# Recognizing the Loops and Strands of a DUF1249 Protein

The site on this DUF1249 domain-containing protein poses a problem of mixed chemistry. Nonpolar side chains, among them isoleucine, proline and phenylalanine, share a surface with glutamines, aspartates and an arginine. A partner has to cover the oily parts without leaving polar groups cut off from hydrogen bonds. The candidate is a helical minibinder of 90 residues.

Target sequence: MPVSTIGIWYSRPQLNLSIPLTGAFMSSTPLEQLSDCITLAHRRIQSDYADINPVVGVNRQMRSADIPADAITIDCLKTDKRLLLILHDQQPDEVRYQFGYRTEDPGPTFESIDLSALTETVLIDWIVGYFQSGRSS

Starting binder: SRKRRKMIKIIEAMLKEFEELVKNYDGDAKKFKKEFEKIARKYIKKIKKIDPELAEYLENLVDKLLKEGSLAKVPLFEISLENILKELRQ

Modelled complex:
Amino acid sequence: MPVSTIGIWYSRPQLNLSIPLTGAFMSSTPLEQLSDCITLAHRRIQSDYADINPVVGVNRQMRSADIPADAITIDCLKTDKRLLLILHDQQPDEVRYQFGYRTEDPGPTFESIDLSALTETVLIDWIVGYFQSGRSS
Amino acid sequence: SRKRRKMIKIIEAMLKEFEELVKNYDGDAKKFKKEFEKIARKYIKKIKKIDPELAEYLENLVDKLLKEGSLAKVPLFEISLENILKELRQ
């Protein structure tokens, strides 16, 4: 781990156990927690909202470029609306999010929410609220 | 230390300029990337005078983020700077 002149640890400032063996018993990663929560929200939306069928994608390809982050996309294929969620290893308790369109490059402006606050109910409200907004045009 | 305090002020100013750039985003991604790179290179040059190893790290991160083409990577760079500030303030 490189150490700067000022003593800053900047390649991995906090050790995260990325070894898969230990995760089987005691903990789940932020990505696993969020993915599980999205799965629950998705099931509830399909049960309660006949006209909404969110499509979820997980993209871990940033890691091959040594960027320690993952993206989750939740898409409405009918309208091309997209909820983009980003998890970064150096801020594991936060989710950066953006409401946009799957057909456009995302802009740089993201909101932030605590992972613990991004519950099934909040996800349902976001997805249903966004996917149903602006349909009159 | 004086070097530590100076570094904190440089990174705080850098983040403030990025915040303003993001607030003013008008949908022109090419223009945004050029301004983002200009801001990053300006402050990394100042950082290099204090901590050349940190400057090299940040320069490599900027290069990787710009190569990939997506503006969704801007918060990733900002997160790295925020973590550095957290470490400096301890």

All structures and effects on binding here are a prediction model's presumably reasonable guesses, not measurements. Each round alters the baseline, the best design so far, and only an improvement replaces it.

## Round 1: Glu53His

Glu53, in the binder's third helix, has no steady contact with the target. The binder bearing Glu53His is predicted to engage the target less tightly than the baseline does. It takes up no dependable bound position, a loss the contacts do not explain, and the change is dropped.

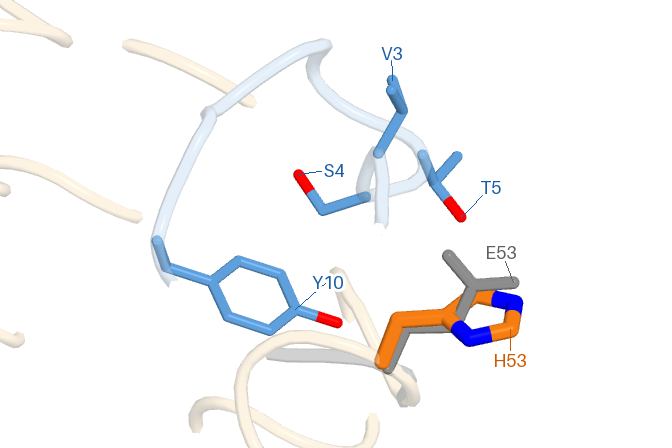
Glu53His overlaid on the baseline pose, with the old side chain gray, the new one orange and target Val3, Ser4, Thr5 and Tyr10 blue. Here and below, any dashes link polar atoms that lie close in one sampled model; only those that persist from model to model count as bonds in the text.

## Round 2: Lys64Arg

Lys64, also in the binder's third helix, forms a salt bridge with target Asp66. One would expect the Lys64Arg variant to bind about as tightly as the baseline. Arginine rests against target Ala65 and hydrogen-bonds to its backbone, apparently an even trade for the salt bridge. Lysine stays.

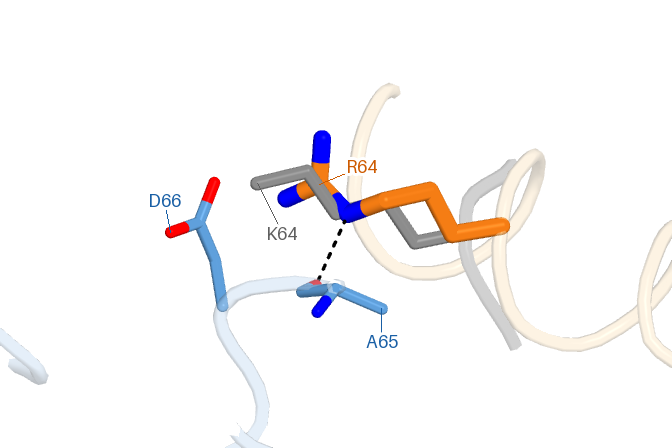
Lys64Arg beside target Ala65 and Asp66.

## Round 3: Lys3Gln

Lys3, in the binder's first helix, makes no lasting contact with the target. According to the prediction, Lys3Gln makes the binder no better or worse at holding the target. Glutamine grazes target Ile6, and binder Ser80 gains a hydrogen bond to target Gln90. Neither seems to add much, and the baseline stands.

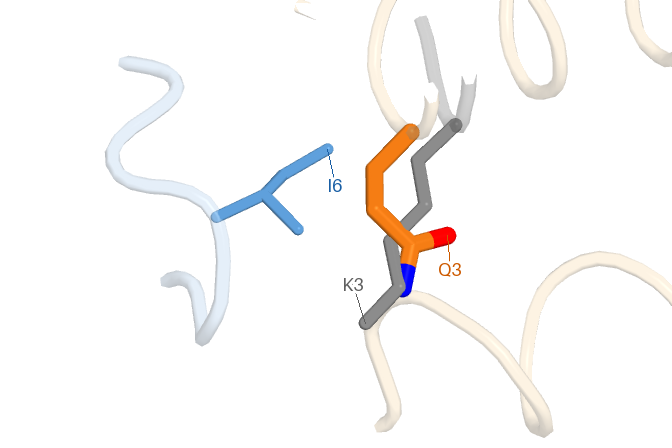
Lys3Gln with target Ile6.

## Round 4: Phe32Lys

Phe32, in the binder's second helix, lies against target Pro108. According to the structural model, Lys at this position decreases binding, and the variant cannot be placed reliably. Aromatic faces pair well with proline rings, so a flexible, charged chain is probably a poor substitute. Phenylalanine is retained.

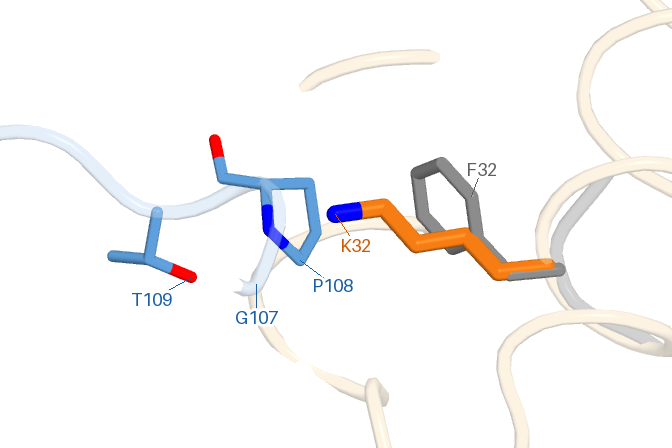
Phe32Lys overlaid on the baseline pose, near target Gly107, Pro108 and Thr109.

## Round 5: Ala72Arg

Ala72, in the binder's fourth helix, touches target Pro106 and Phe110. The binder bearing Ala72Arg is expected to engage the target less tightly than the baseline does. Its bound arrangement is uncertain, but a nonpolar space suited to a methyl group may not admit a long cation. The change is discarded.

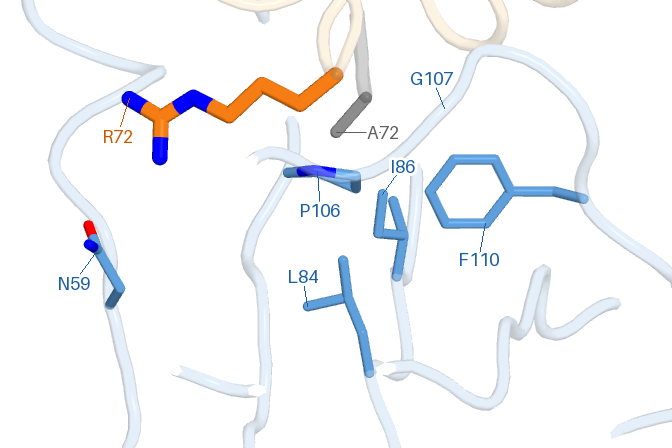
Ala72Arg among target residues including Ile86, Pro106 and Phe110.

## Round 6: Phe32His and Glu82Lys

Binder Phe32 covers target Pro108, while Glu82, in the binder's fourth helix, hydrogen-bonds to target Gln91 and forms a salt bridge with target Arg96. One would expect the variant with Phe32His and Glu82Lys to bind more weakly than the baseline. No convincing complex emerges. The more polar ring, the reversed charge or both could be responsible, and neither is kept.

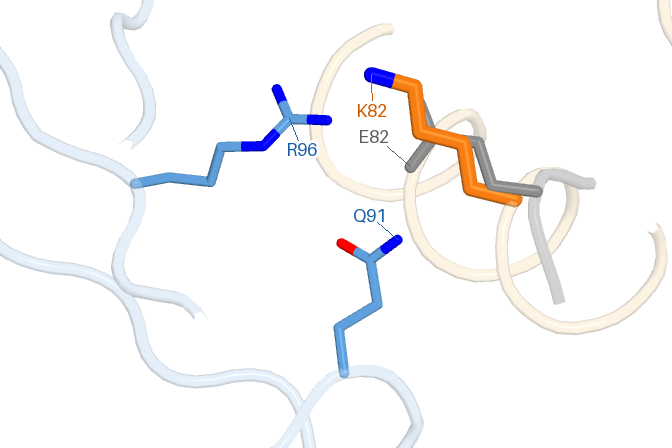
Glu82Lys with target Gln91 and Arg96.

## Round 7: Glu53Lys

Glu53Lys reverses the charge of a binder residue that lacks a steady target partner. According to the prediction, it makes the binder no better or worse at holding the target. Lysine finds no partner either, and the baseline stands. Its tolerance suggests that lost negative charge does not explain the earlier histidine result.

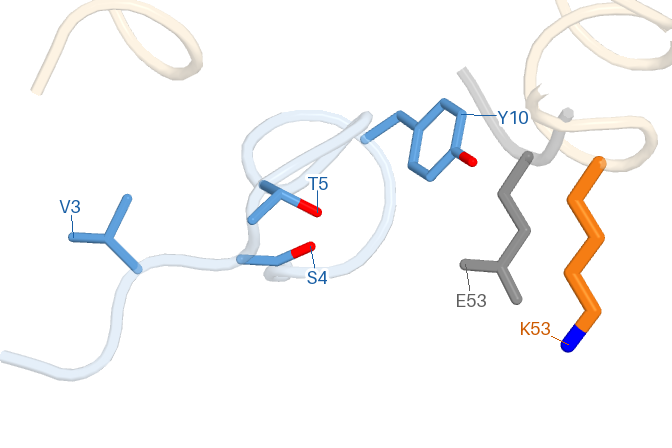
Glu53Lys with target Val3, Ser4, Thr5 and Tyr10.

## Round 8: Glu68Ile

Glu68, in the binder's third helix, only brushes target Ala65. According to the structural model, Glu68Ile greatly increases binding, and the variant becomes the baseline.

Isoleucine settles against target Ile67, plausibly burying nonpolar surface that a carboxylate covers poorly. The binder also shifts. Its Lys64 now leans on target Asp66, its Ile79 reaches target Gln90, and its Ser80 hydrogen-bonds to that glutamine. Binder Ala72, Lys73 and Val74 release target Pro106, Met62 and Pro108, respectively. The gain may reflect this whole rearrangement.

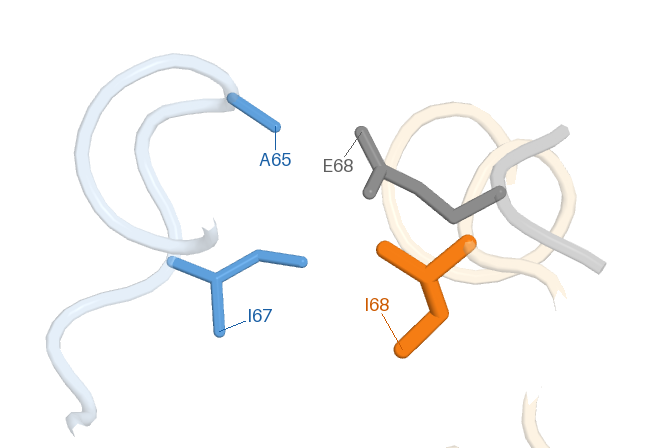
Glu68Ile beside target Ala65 and Ile67.

## Round 9: Lys64Arg and Glu87Gln

Binder Lys64 now lies along target Asp66 and Ile67, keeping its salt bridge, whereas Glu87 in the binder's fourth helix has no steady contact. The binder bearing Lys64Arg and Glu87Gln is predicted to engage the target more tightly than the baseline does. Both changes carry forward.

Arginine preserves the packing and exchanges the salt bridge for hydrogen bonds to the backbone of target Ala65 and Asp66. Binder Gln87 remains unengaged. The shifted pose may suit arginine better than the original did, although the paired changes cannot be credited separately.

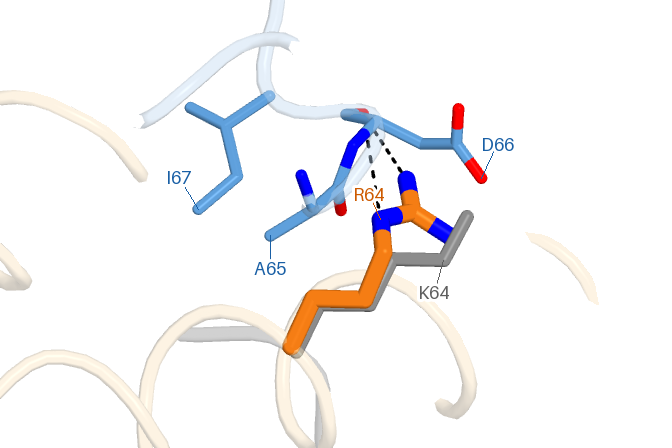
Lys64Arg with target Ala65, Asp66 and Ile67.

## Round 10: Ile79Glu

Ile79, in the binder's fourth helix, nestles among target His88, Gln90, Gln91 and Arg96. One would expect the Ile79Glu variant to bind far more weakly than the baseline. The model finds no trustworthy placement for it. These polar neighbors also present carbon surfaces, and burying a carboxylate among them probably costs more than the nearby arginine repays. Isoleucine stays.

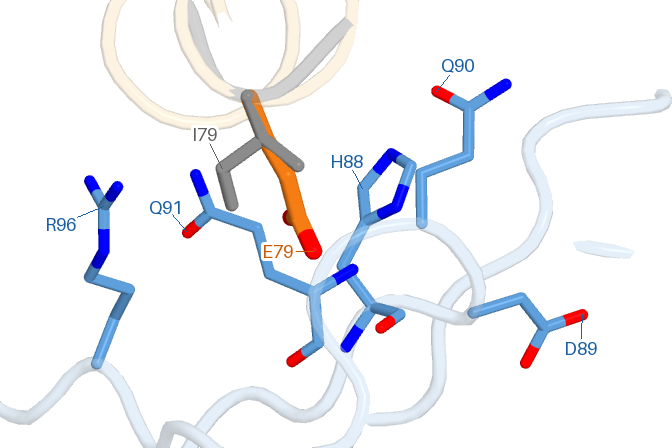
Ile79Glu overlaid on the baseline pose, among target His88, Asp89, Gln90, Gln91 and Arg96.

## Round 11: Leu71Gly

Leu71, in the binder's fourth helix, rests on target Gly107 and Pro108. According to the prediction, Leu71Gly makes the binder better at holding the target, and it joins the baseline. Glycine only skims target Pro106, Gly107 and Pro108, so added packing is not the explanation. Removing the side chain may let this loop approach the binder's backbone more comfortably.

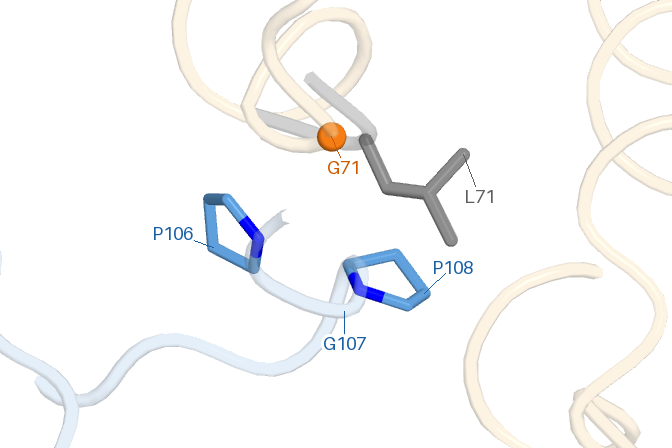
Leu71Gly beside target Pro106, Gly107 and Pro108.

## Round 12: Phe32Tyr and Pro75His

Binder Phe32 meets target Pro108, and Pro75, in the binder's fourth helix, meets target Phe110. According to the structural model, Phe32Tyr with Pro75His greatly decreases binding, so both are discarded.

Both contacts persist, and histidine also touches and hydrogen-bonds to target Arg96. Further hydrogen bonds join binder Tyr57 to target Gln90 and the binder's Gly71 backbone to target Asp105. However, binder Arg64 loses its bond to target Ala65, and binder Ile79 leaves target Gln90. The new bonds may not repay the cost of stripping water from polar groups, but neither change can be blamed alone.

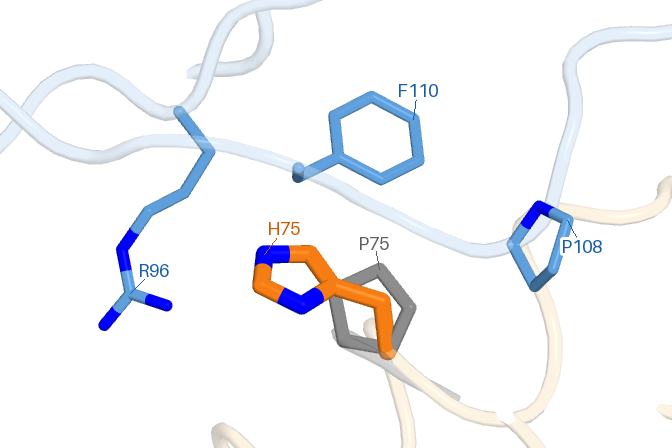
Pro75His with target Arg96, Pro108 and Phe110.

## Round 13: Arg64Tyr

Binder Arg64 hydrogen-bonds to the target backbone at Ala65 and Asp66 while lying against target Asp66 and Ile67. The binder bearing Arg64Tyr is predicted to engage the target far less tightly than the baseline does, and its position becomes uncertain. A rigid, neutral phenol probably reproduces neither arginine's hydrogen bonding nor lysine's salt bridge. Arginine remains.

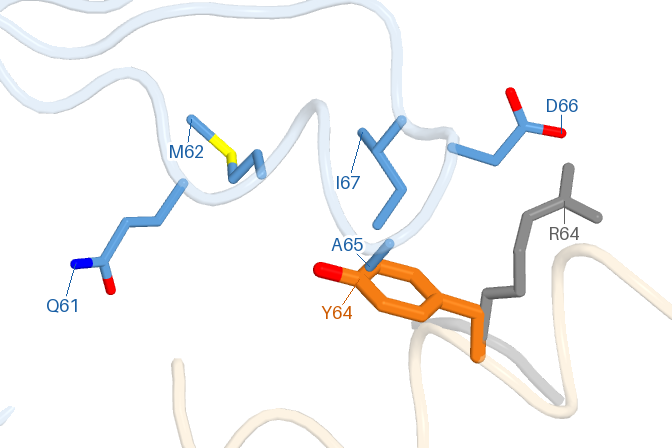
Arg64Tyr overlaid on the baseline pose, near target Gln61, Met62, Ala65, Asp66 and Ile67.

## Round 14: Arg64Glu and Ile79Leu

Binder Arg64 holds the target segment around Asp66, and binder Ile79 sits among target His88, Gln90, Gln91 and Arg96. One would expect the variant with Arg64Glu and Ile79Leu to bind far more weakly than the baseline. It has no well-defined bound arrangement. Glutamate may repel target Asp66, and leucine's different branching may fit poorly, but their effects are inseparable here. Both are dropped.

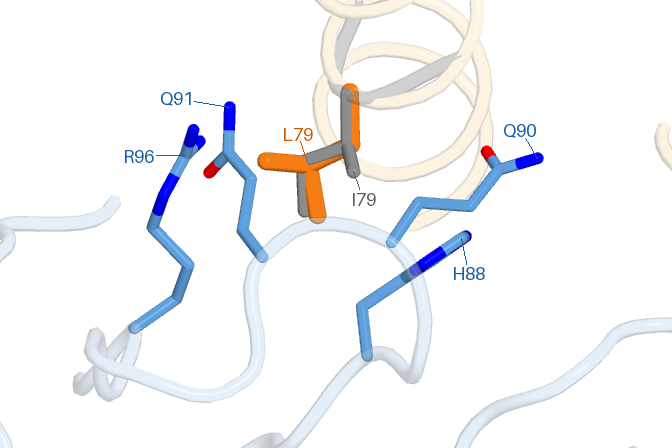
Ile79Leu overlaid on the baseline pose, among target His88, Gln90, Gln91 and Arg96.

## Round 15: Glu82Lys

Binder Glu82 still pairs with target Gln91 and Arg96. According to the prediction, Glu82Lys alone makes the binder no better or worse at holding the target, and the baseline stands.

Lysine gives up both interactions, while binder Ser70 comes to touch target Pro106. The salt bridge may be worth little in competition with water. This casts suspicion on Phe32His in round 6, although the baseline has since changed.

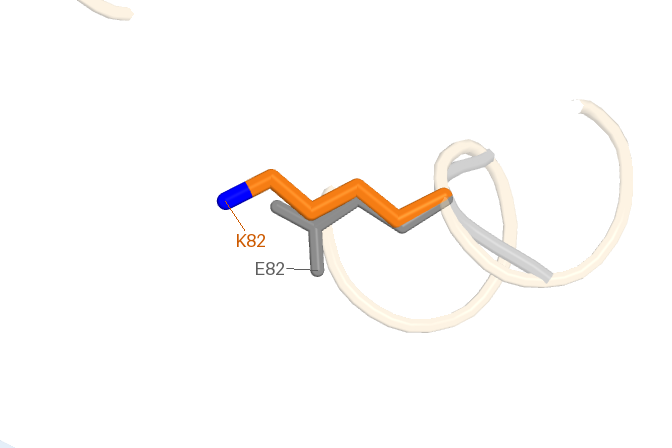
Glu82Lys with the old binder overlaid on the new pose and no target residue near enough to draw.

## Round 16: Pro75Val

Binder Pro75 lies against target Phe110. According to the structural model, Pro75Val increases binding, and the change is adopted. The pose shifts, and valine touches both Phe110 and Arg96 of the target. A compact hydrocarbon may fill this space better than proline or the larger, polar histidine. Valine also restores the backbone NH that proline lacks, which could steady the helix.

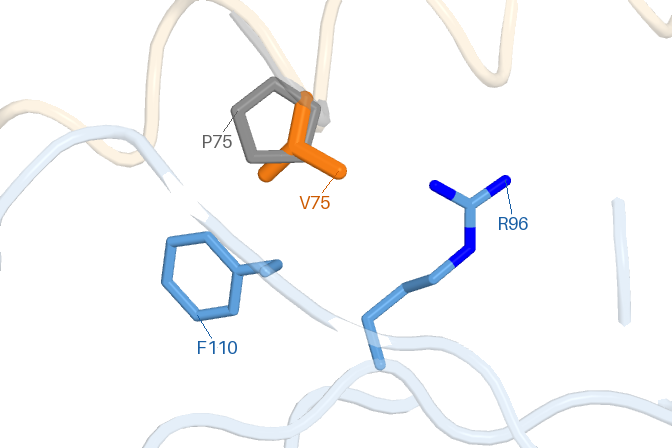
Pro75Val with target Arg96 and Phe110, the old binder overlaid on the new pose.

## Round 17: Ser80Thr

Ser80, in the binder's fourth helix, hydrogen-bonds to target Gln90. The binder bearing Ser80Thr is expected to engage the target about as tightly as the baseline does. Threonine keeps the bond and adds packing against that glutamine, which also gains a hydrogen bond from binder Tyr57. Either hydroxyl side chain seems adequate, and serine stays.

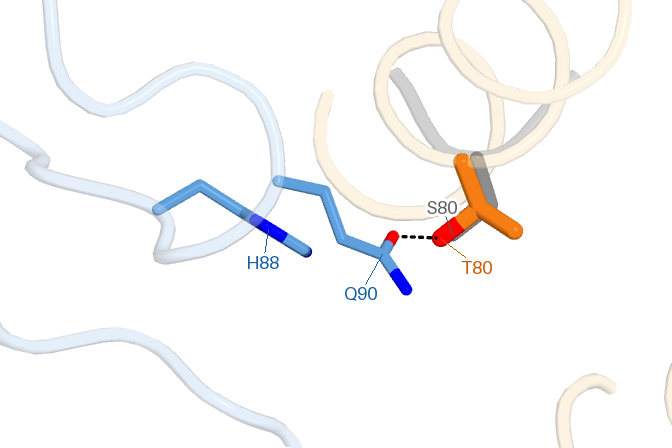
Ser80Thr beside target His88 and Gln90.

## What the target asks of a binder

The best design carries Lys64Arg, Glu68Ile, Leu71Gly, Pro75Val and Glu87Gln. It is predicted to bind far better than the starting binder, and its interface is modelled with confidence.

Final binder: SRKRRKMIKIIEAMLKEFEELVKNYDGDAKKFKKEFEKIARKYIKKIKKIDPELAEYLENLVDRLLKIGSGAKVVLFEISLENILKQLRQ

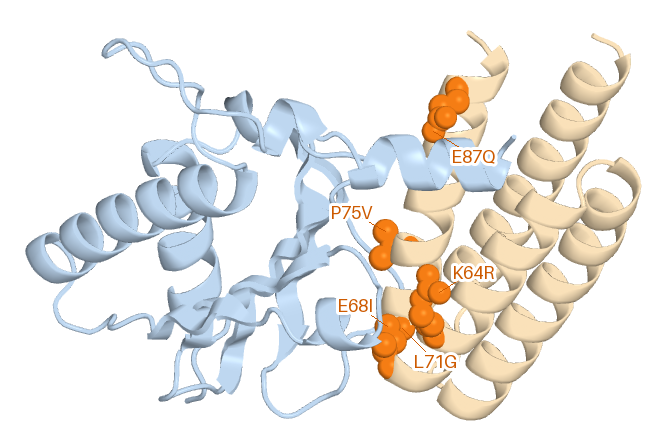
The final complex, with the target pale blue, the binder pale orange and side chains that differ from the start as orange spheres.

The predictions favor nonpolar cover over two regions. Binder Leu65, Ile68 and Leu76 gather around target Ile67, with isoleucine strongly preferred to glutamate at 68. Binder Val22, Tyr25 and Phe32 cover target Pro108, while binder Ala72 and Val75 meet target Phe110. Here the favored choices are phenylalanine at 32, a small side chain at 72, a compact hydrocarbon at 75 and glycine at 71, whose backbone hydrogen-bonds to that of target Pro106 in the final model. Binder positions 22, 25, 65 and 76 remain untested.

At the polar parts of the site, the predictions favor a cationic hydrogen-bond donor at binder position 64, beside target Asp66, and isoleucine at 79 despite its polar neighbors. Position 80 accepts serine or threonine, and the salt bridge at 82 appears dispensable. They weigh against lysine at 32, histidine at 53, tyrosine at 64, a bulky cation at 72 and a carboxylate at 79. Overall, they favor side chains that fit the local surface over those that merely add hydrogen bonds.